# Substitutions in a nanobody designed against a Rad60/SUMO-like protein

The starting design was a 120-residue nanobody modeled against a Rad60/SUMO-like domain-containing protein from Aureobasidium pullulans. All structures and binding effects here were computed, and none was tested experimentally. Numbering runs sequentially along each chain, without an antibody scheme.

Target: MTSYATDPEMLEPTITVMLMVEKPISGYERLEIKMRRNSSFGKLASLLRTKFDYAAKHVLQTGDLDEWKIIFDTDTPASLKLEDRAQLRFVRSDIEPLDASKIL

Starting nanobody: QVQLQESGGGLVQPGGSLRLSCAASGSTGSIYEEGWYRQDPGKGRELVALIDNRGRTYYAGSVKGRFTISRDNAKNTVYLEMSSLKPEDTAVYYCNALVDLVEGIYQIFWGQGTQVTVSS

Folding the sequences together gives this model.
């Protein structure tokens, strides 16, 4: 509840996410992204597909070494309860991220 | 892409002064905020000072009144003027830049760091 935790920007809370974008042959392009906790991952995914033309079929996932979960376009850092420096990857997948009904 | 290069670090006696520089190159027109952080071995990076694209500044309590962050837009360079330096200011100093990607989402770029050592 300190003013310093929210004060410099007078803005919505943010987190940093550690993003790996799978390259076409091997390896990852690594990005460090700061985003508001209420920003949709659909905006990020759309931007990444524009920035990396090979990534048209990539999907965002969050997780760690052993378990990765699909991030859908309507998800936000807040809705997923992500903590600062959460690990994300943007990798090729068969699952369509626009269809949030598949969560149910 | 933004590349950042720090300079100006070195060895200084307690009570001395240094000016660190962070020169930005590349697509600098989208920089939203720049800052200085410092790091002791084995620890995470600690925020020191920030300056945003409107010129607003923030300082960590431990450096307020002793350090000043400023920007020269013509040179795409951010400075950290450090005075009244103490041994506890010894660290590797890193600059960063937040580049506006889309509303509420920024990419973070870091420099390589410059060593500041305050020693009697």
């Amino acid at each position: 509840m300190t003013s310093y935790a929210t004060d410099p920007e007078m803005l919505e809370p943010t987190i940093t996410v550690m993003l790996m974008v799978e390259k076409p042959i091997s390896g990852y392009e690594r990005l460090e992204i700061k985003m508001r906790r209420n920003s949709s991952f659909g905006k990020l995914a759309s931007l990444l597909r524009t920035k990396f033309d090979y990534a048209a079929k990539h999907v965002l996932q969050t997780g760690d070494l052993d378990e990765w979960k699909i991030i859908f376009d309507t998800d936000t850092p807040a809705s997923l309860k992500l903590e600062d420096r959460a690990q994300l990857r943007f990798v090729r997948s068969d699952i369509e991220p626009l269809d949030a009904s598949k969560i149910l | 892409q933004v590349q950042l290069q720090e300079s100006g670090g070195g060895l200084v006696q307690p009570g001395g002064s240094l000016r660190l520089s962070c020169a930005a190159s590349g697509s600098t027109g989208s920089i939203y905020e720049e800052g200085w952080y410092r790091q002791d071995p084995g620890k995470g990076r600690e925020l020191v000072a920030l300056i945003d694209n409107r010129g607003r500044t923030y300082y960590a309590g431990s450096v307020k009144g002793r350090f000043t962050i400023s920007r020269d837009n013509a040179k795409n360079t951010v400075y950290l003027e450090m005075s009244s330096l103490k041994p506890e200011d010894t660290a590797v100093y890193y600059c960063n830049a937040l580049v506006d990607l889309v509303e509420g989402i920024y990419q973070i770029f870091w420099g390589q760091g410059t060593q500041v050592t305050v020693s009697s």

The nanobody's CDR3 loop lay along a target strand, with Gly104, Tyr106 and Ile108 forming backbone hydrogen bonds to target Arg36, Lys34 and Glu32, respectively. Binder Leu101 and Ile105 reached a neighboring helix, and framework Trp110 hydrogen-bonded to target Glu32. Binder Tyr32 and Arg56 met target Glu9.

Each variant was built on the running best and compared with it.

## Leucine 101 to isoleucine

The predicted consequence of this CDR3 substitution was weakened binding. Both side chains packed against target Leu47, so the contacts did not explain the loss. Isoleucine branches closer to the backbone, which may have fitted less comfortably. Leucine stayed.

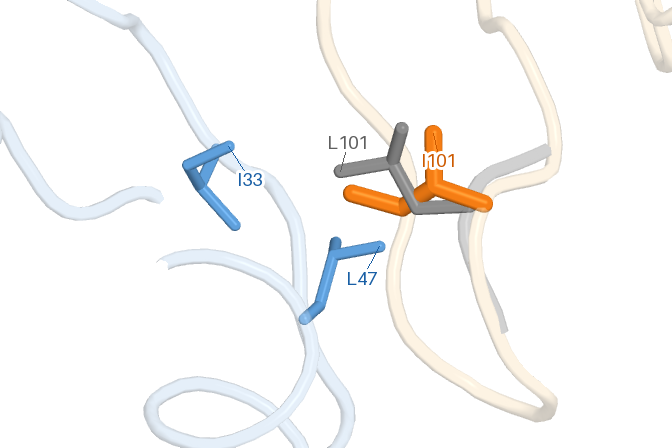
Leucine 101 to isoleucine near target Ile33 and Leu47, with the old side chain gray, the new one orange and target residues blue. Dashes in these pictures mark polar contacts in a single prediction; the text follows the consensus of the predictions, so the two can differ.

## Leucine 98 to tyrosine

With tyrosine at this CDR3 position, the predicted verdict was severe impairment. Leucine had rested against target Lys34, whereas the variant could not be docked reliably. The larger, rigid ring may have lacked room, and leucine was retained.

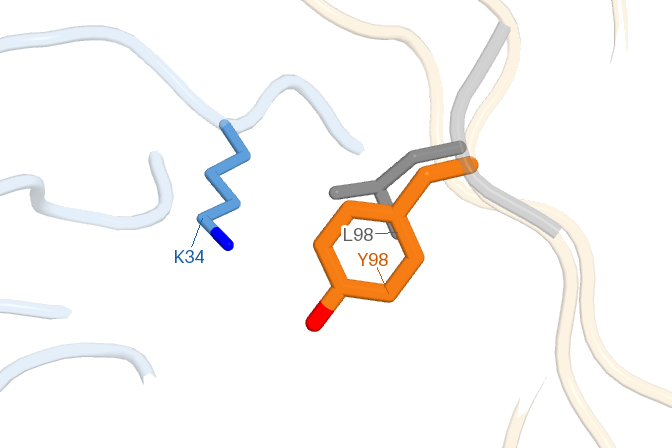
Leucine 98 to tyrosine beside target Lys34.

## Glutamine 107 to asparagine

Modeled engagement of the target waned sharply with this CDR3 substitution. Glutamine had lain against target Ile33, and the variant had no dependable placement. Asparagine keeps the amide but is one carbon shorter, suggesting that reach mattered. Glutamine stayed.

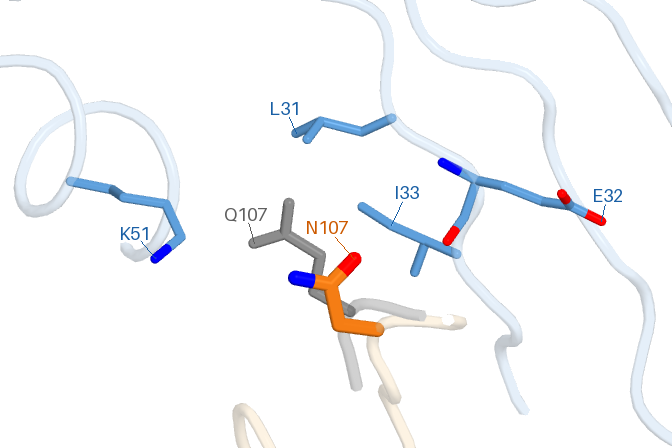
Glutamine 107 to asparagine near target Leu31, Glu32, Ile33 and Lys51.

## Glycine 104 to leucine

The computed consequence was roughly preserved binding. Leucine traded glycine's backbone hydrogen bond for packing against target Arg36, and the nanobody shifted. Binder Val102 gained target Leu47 and Gln107 gained Leu31, while Ile105 lost Ser39 and Lys43 and Tyr106 lost its Lys34 packing. These changes apparently balanced, and glycine was kept.

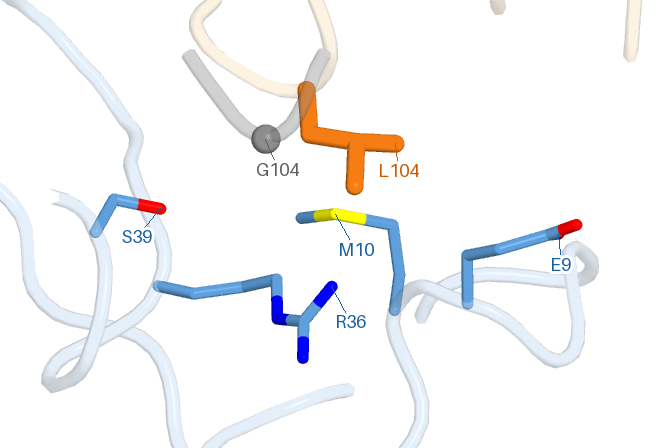
Glycine 104 to leucine near target Arg36 and Ser39.

## Isoleucine 105 to glutamine

Introducing glutamine brought a large predicted impairment. Isoleucine had nestled between strand and helix, against target Met35, Ser39, Lys43 and Leu44; the variant's position was uncertain. A polar amide probably suited this largely hydrophobic niche poorly, and isoleucine remained.

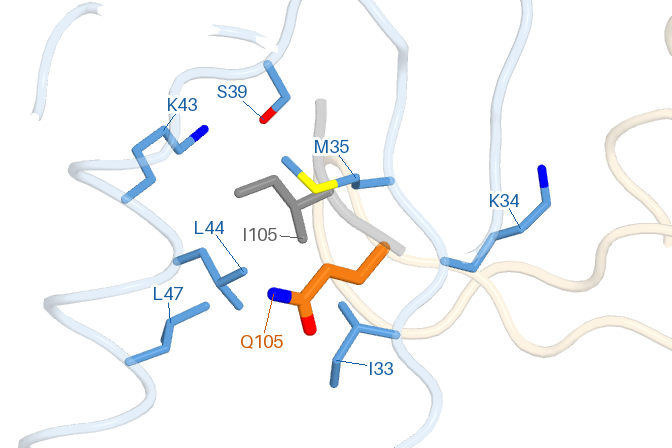
Isoleucine 105 to glutamine among target Met35, Ser39, Lys43 and Leu44.

## Leucine 50 to phenylalanine

Predicted engagement intensified with this CDR2 substitution. Neither residue touched the target consistently, so direct contacts offered no explanation. The variant became the running best.

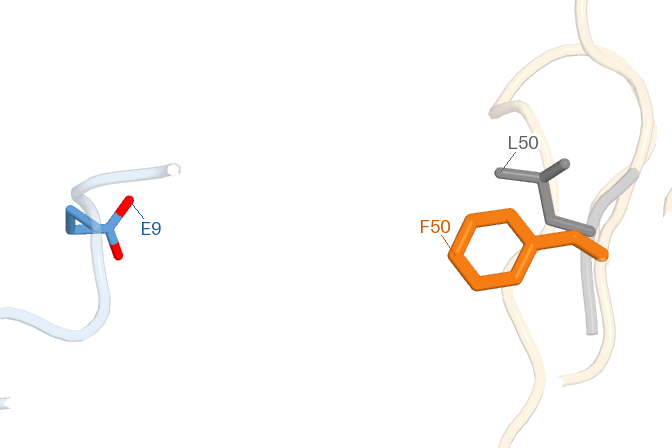
Leucine 50 to phenylalanine, with target Glu9.

## Isoleucine 105 to valine and tyrosine 106 to serine

Together, these substitutions left predicted binding about the same. Valine kept only target Met35 among isoleucine's partners, and serine held the backbone hydrogen bond to Lys34 without the packing. The nanobody moved, bringing its Tyr32 against target Tyr4, perhaps in compensation. Neither substitution was carried forward.

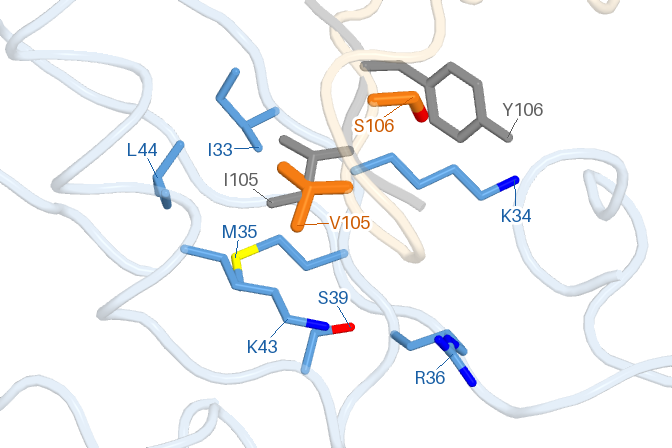
Isoleucine 105 to valine and tyrosine 106 to serine near target Lys34, Met35 and Leu44.

## Glycine 104 to lysine and isoleucine 105 to glutamine

With both introduced, the computed verdict was severe impairment. Glycine had bonded to target Arg36 and isoleucine had filled the niche beside Met35, but no trustworthy arrangement emerged for the pair. Glutamine alone had already been damaging, so lysine's effect remained unknown. Both were discarded.

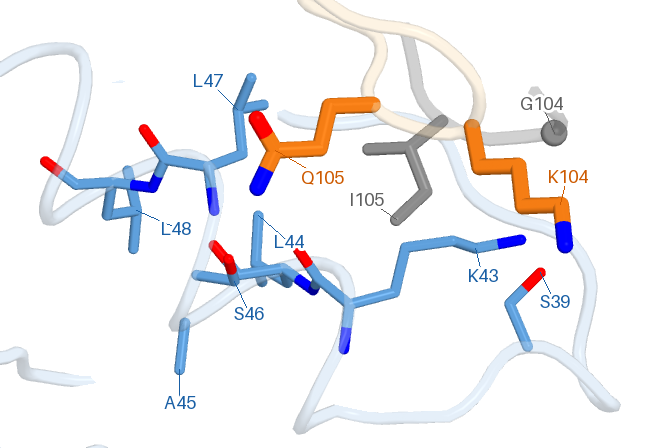
Glycine 104 to lysine and isoleucine 105 to glutamine, overlaid on the earlier design's pose near target Ser39, Lys43 and Leu44.

## Leucine 101 to phenylalanine and glycine 104 to serine

Modeled engagement persisted essentially unchanged. Position 101 exchanged target Leu47 for Lys51, while serine lost glycine's backbone bond and only grazed Lys34, Met35 and Arg36. In the shifted complex, binder Tyr32 met target Ala5, and binder Glu33 hydrogen-bonded to the backbone of Ala5 and Thr6, possibly offsetting the losses. The pair was not kept.

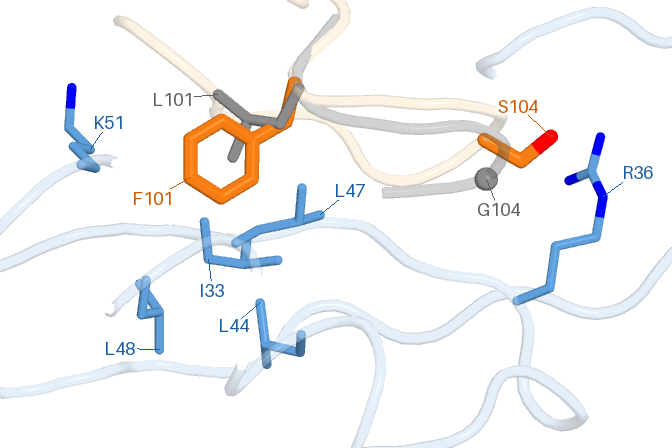
Leucine 101 to phenylalanine and glycine 104 to serine near target Arg36, Leu47 and Lys51.

## Arginine 54 to lysine

The expected consequence of this CDR2 substitution was preserved binding. The nanobody shifted, but the positive charge remained and neither side chain had a stable target partner. Arginine stayed.

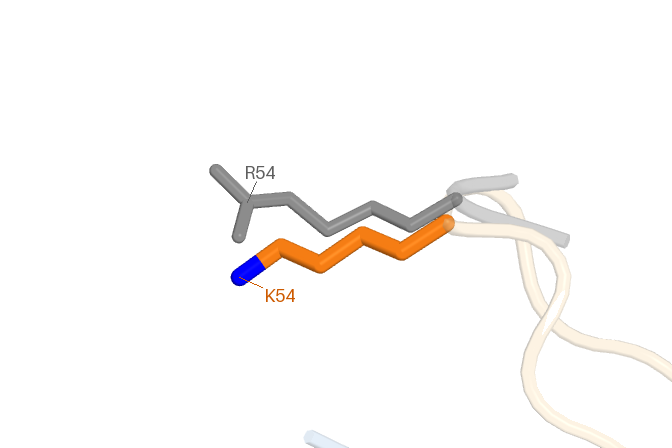
Arginine 54 to lysine, with no target residue close enough to draw.

## Glutamine 107 to threonine

With threonine introduced, the predicted verdict was a large impairment. Where glutamine had packed against target Ile33, threonine merely brushed Glu32 and Ile33. Like asparagine, it was probably too short to cover that hydrophobic side chain. Glutamine was retained.

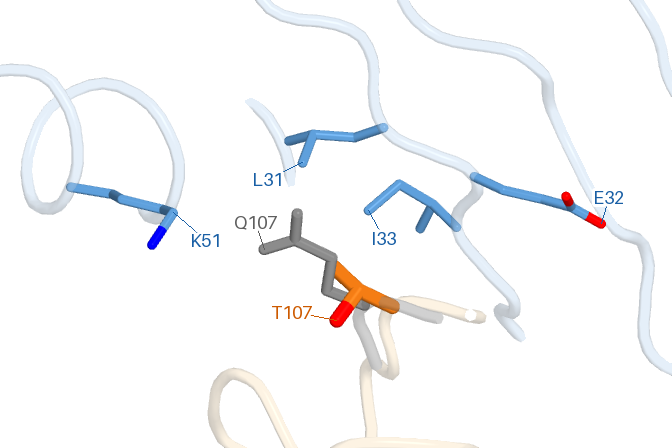
Glutamine 107 to threonine near target Glu32 and Ile33.

## Aspartate 52 to asparagine and isoleucine 108 to valine

Computed engagement intensified for this variant. Position 52, in CDR2, lost a negative charge but had no lasting target contact either way. Valine kept isoleucine's backbone bond to target Glu32 and its packing against Glu32 and Lys34. The contacts did not explain the gain, and neither substitution could be credited alone. Both entered the running best.

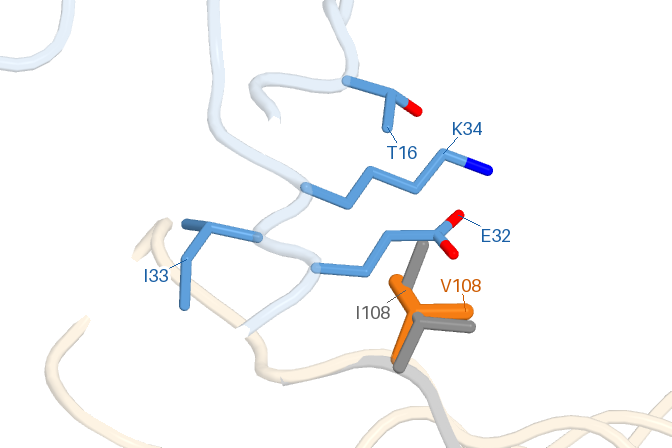
Isoleucine 108 to valine near target Glu32 and Lys34.

## Valine 108 to threonine

The modeled consequence was weakened binding. Threonine kept the backbone bond and packing at target Glu32 but lost Lys34. It resembles valine with a hydroxyl replacing one methyl, so polarity was the likely problem beside the hydrocarbon stems of these charged residues. Valine stayed.

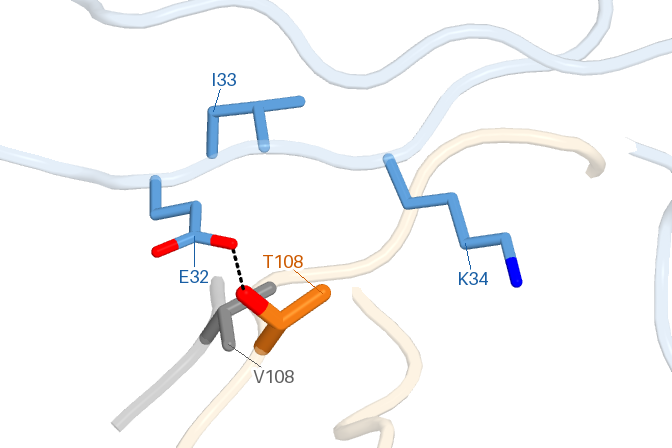
Valine 108 to threonine beside target Glu32, Ile33 and Lys34.

## Tyrosine 106 to tryptophan

With tryptophan introduced, the predicted verdict was improvement. In the running best, tyrosine had offered only its backbone bond to target Lys34. Tryptophan kept that bond and packed against Lys34, Met35 and Arg36, its broad ring plausibly covering more of the strand. Binder Val102 also gained target Leu47, and the Gly104 backbone hydrogen-bonded to target Ser39. This became the running best.

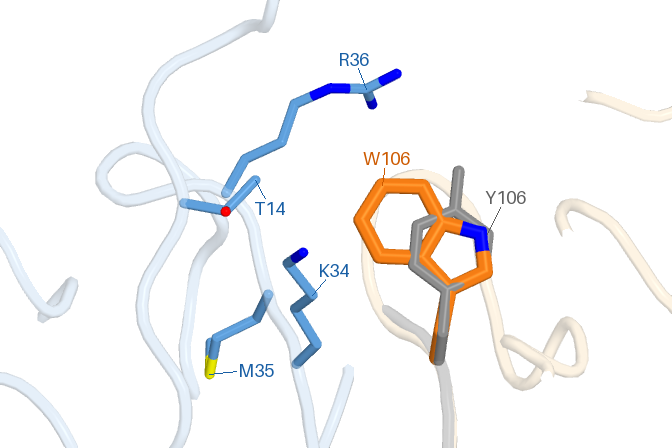
Tyrosine 106 to tryptophan near target Lys34, Met35 and Arg36.

## Tyrosine 58 to phenylalanine

Predicted engagement held about level after removal of this CDR2 hydroxyl. Neither ring contacted the target consistently. Elsewhere, binder Phe50 gained packing against target Glu9, while Val108 lost Lys34. Tyrosine was kept.

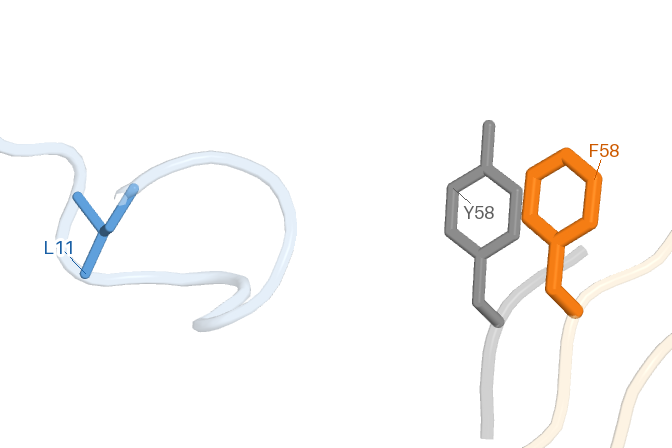
Tyrosine 58 to phenylalanine, with target Leu11.

## Phenylalanine 50 to leucine

The computed consequence of this reversal was roughly preserved binding. Again, neither residue had a steady target partner. Phenylalanine's earlier advantage may therefore have depended on the surrounding sequence, but it stayed in the running best.

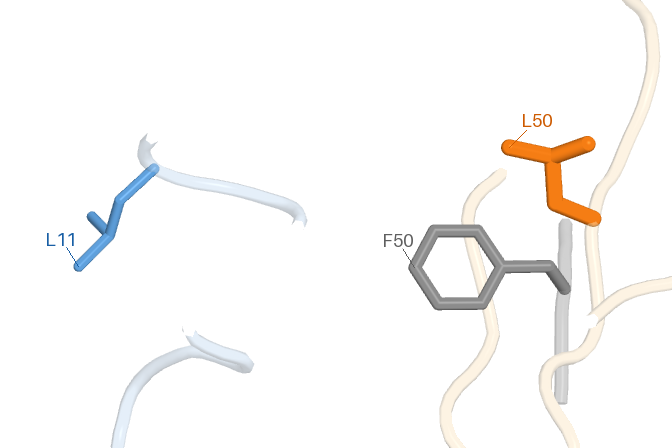
Phenylalanine 50 to leucine, with target Leu11.

## Arginine 56 to glutamate

With this CDR2 charge reversed, the predicted verdict was little change. Arginine had by then formed a salt bridge with target Asp7, and glutamate made no lasting contact. The bridge apparently contributed little, as is common for exposed ion pairs. Arginine remained.

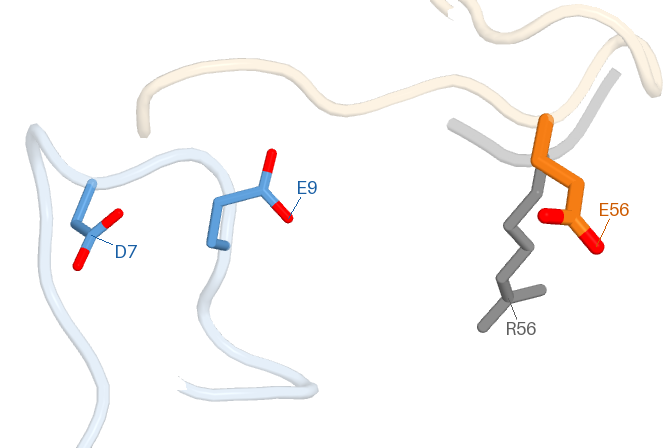
Arginine 56 to glutamate near target Asp7 and Glu9.

## The final design and the target's preferences

The overall best carried Phe50, Asn52, Trp106 and Val108. It was predicted to bind far better than the starting design, with a confidently modeled interface.

Final nanobody: QVQLQESGGGLVQPGGSLRLSCAASGSTGSIYEEGWYRQDPGKGRELVAFINNRGRTYYAGSVKGRFTISRDNAKNTVYLEMSSLKPEDTAVYYCNALVDLVEGIWQVFWGQGTQVTVSS

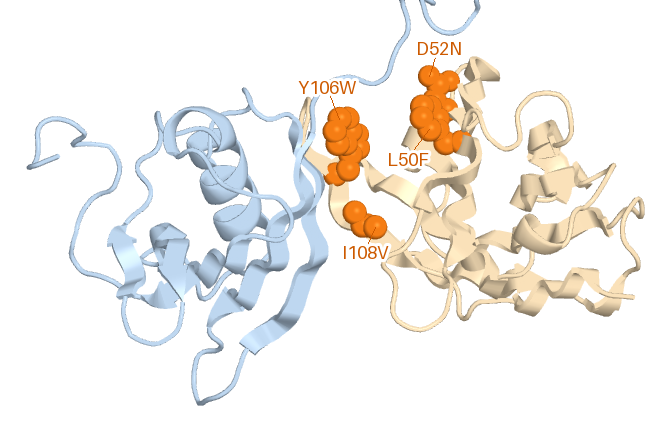
The final complex, with the target pale blue, the binder pale orange and side chains differing from the start as orange spheres.

The predictions favored a CDR3 whose backbone paired with target Glu32, Lys34 and Arg36 through binder positions 108, 106 and 104. Along that strand, they preferred a broad aromatic tryptophan at 106, a nonpolar branched residue at 108, and glutamine's reach at 107 toward target Leu31 and Ile33. Position 105 suited a hydrophobic side chain against target Met35 and Leu44, while leucines at 98 and 101 served target Lys34 and Leu47.

The substitutions to avoid, by these predictions, were tyrosine at 98, glutamine at 105 and shorter residues at 107, with isoleucine at 101 and threonine at 108 less costly. Position 104 tolerated leucine, though the nanobody shifted. In CDR2, Phe50 and Asn52 accompanied predicted gains without steady contacts, while positions 54, 56 and 58 accepted the substitutions tried.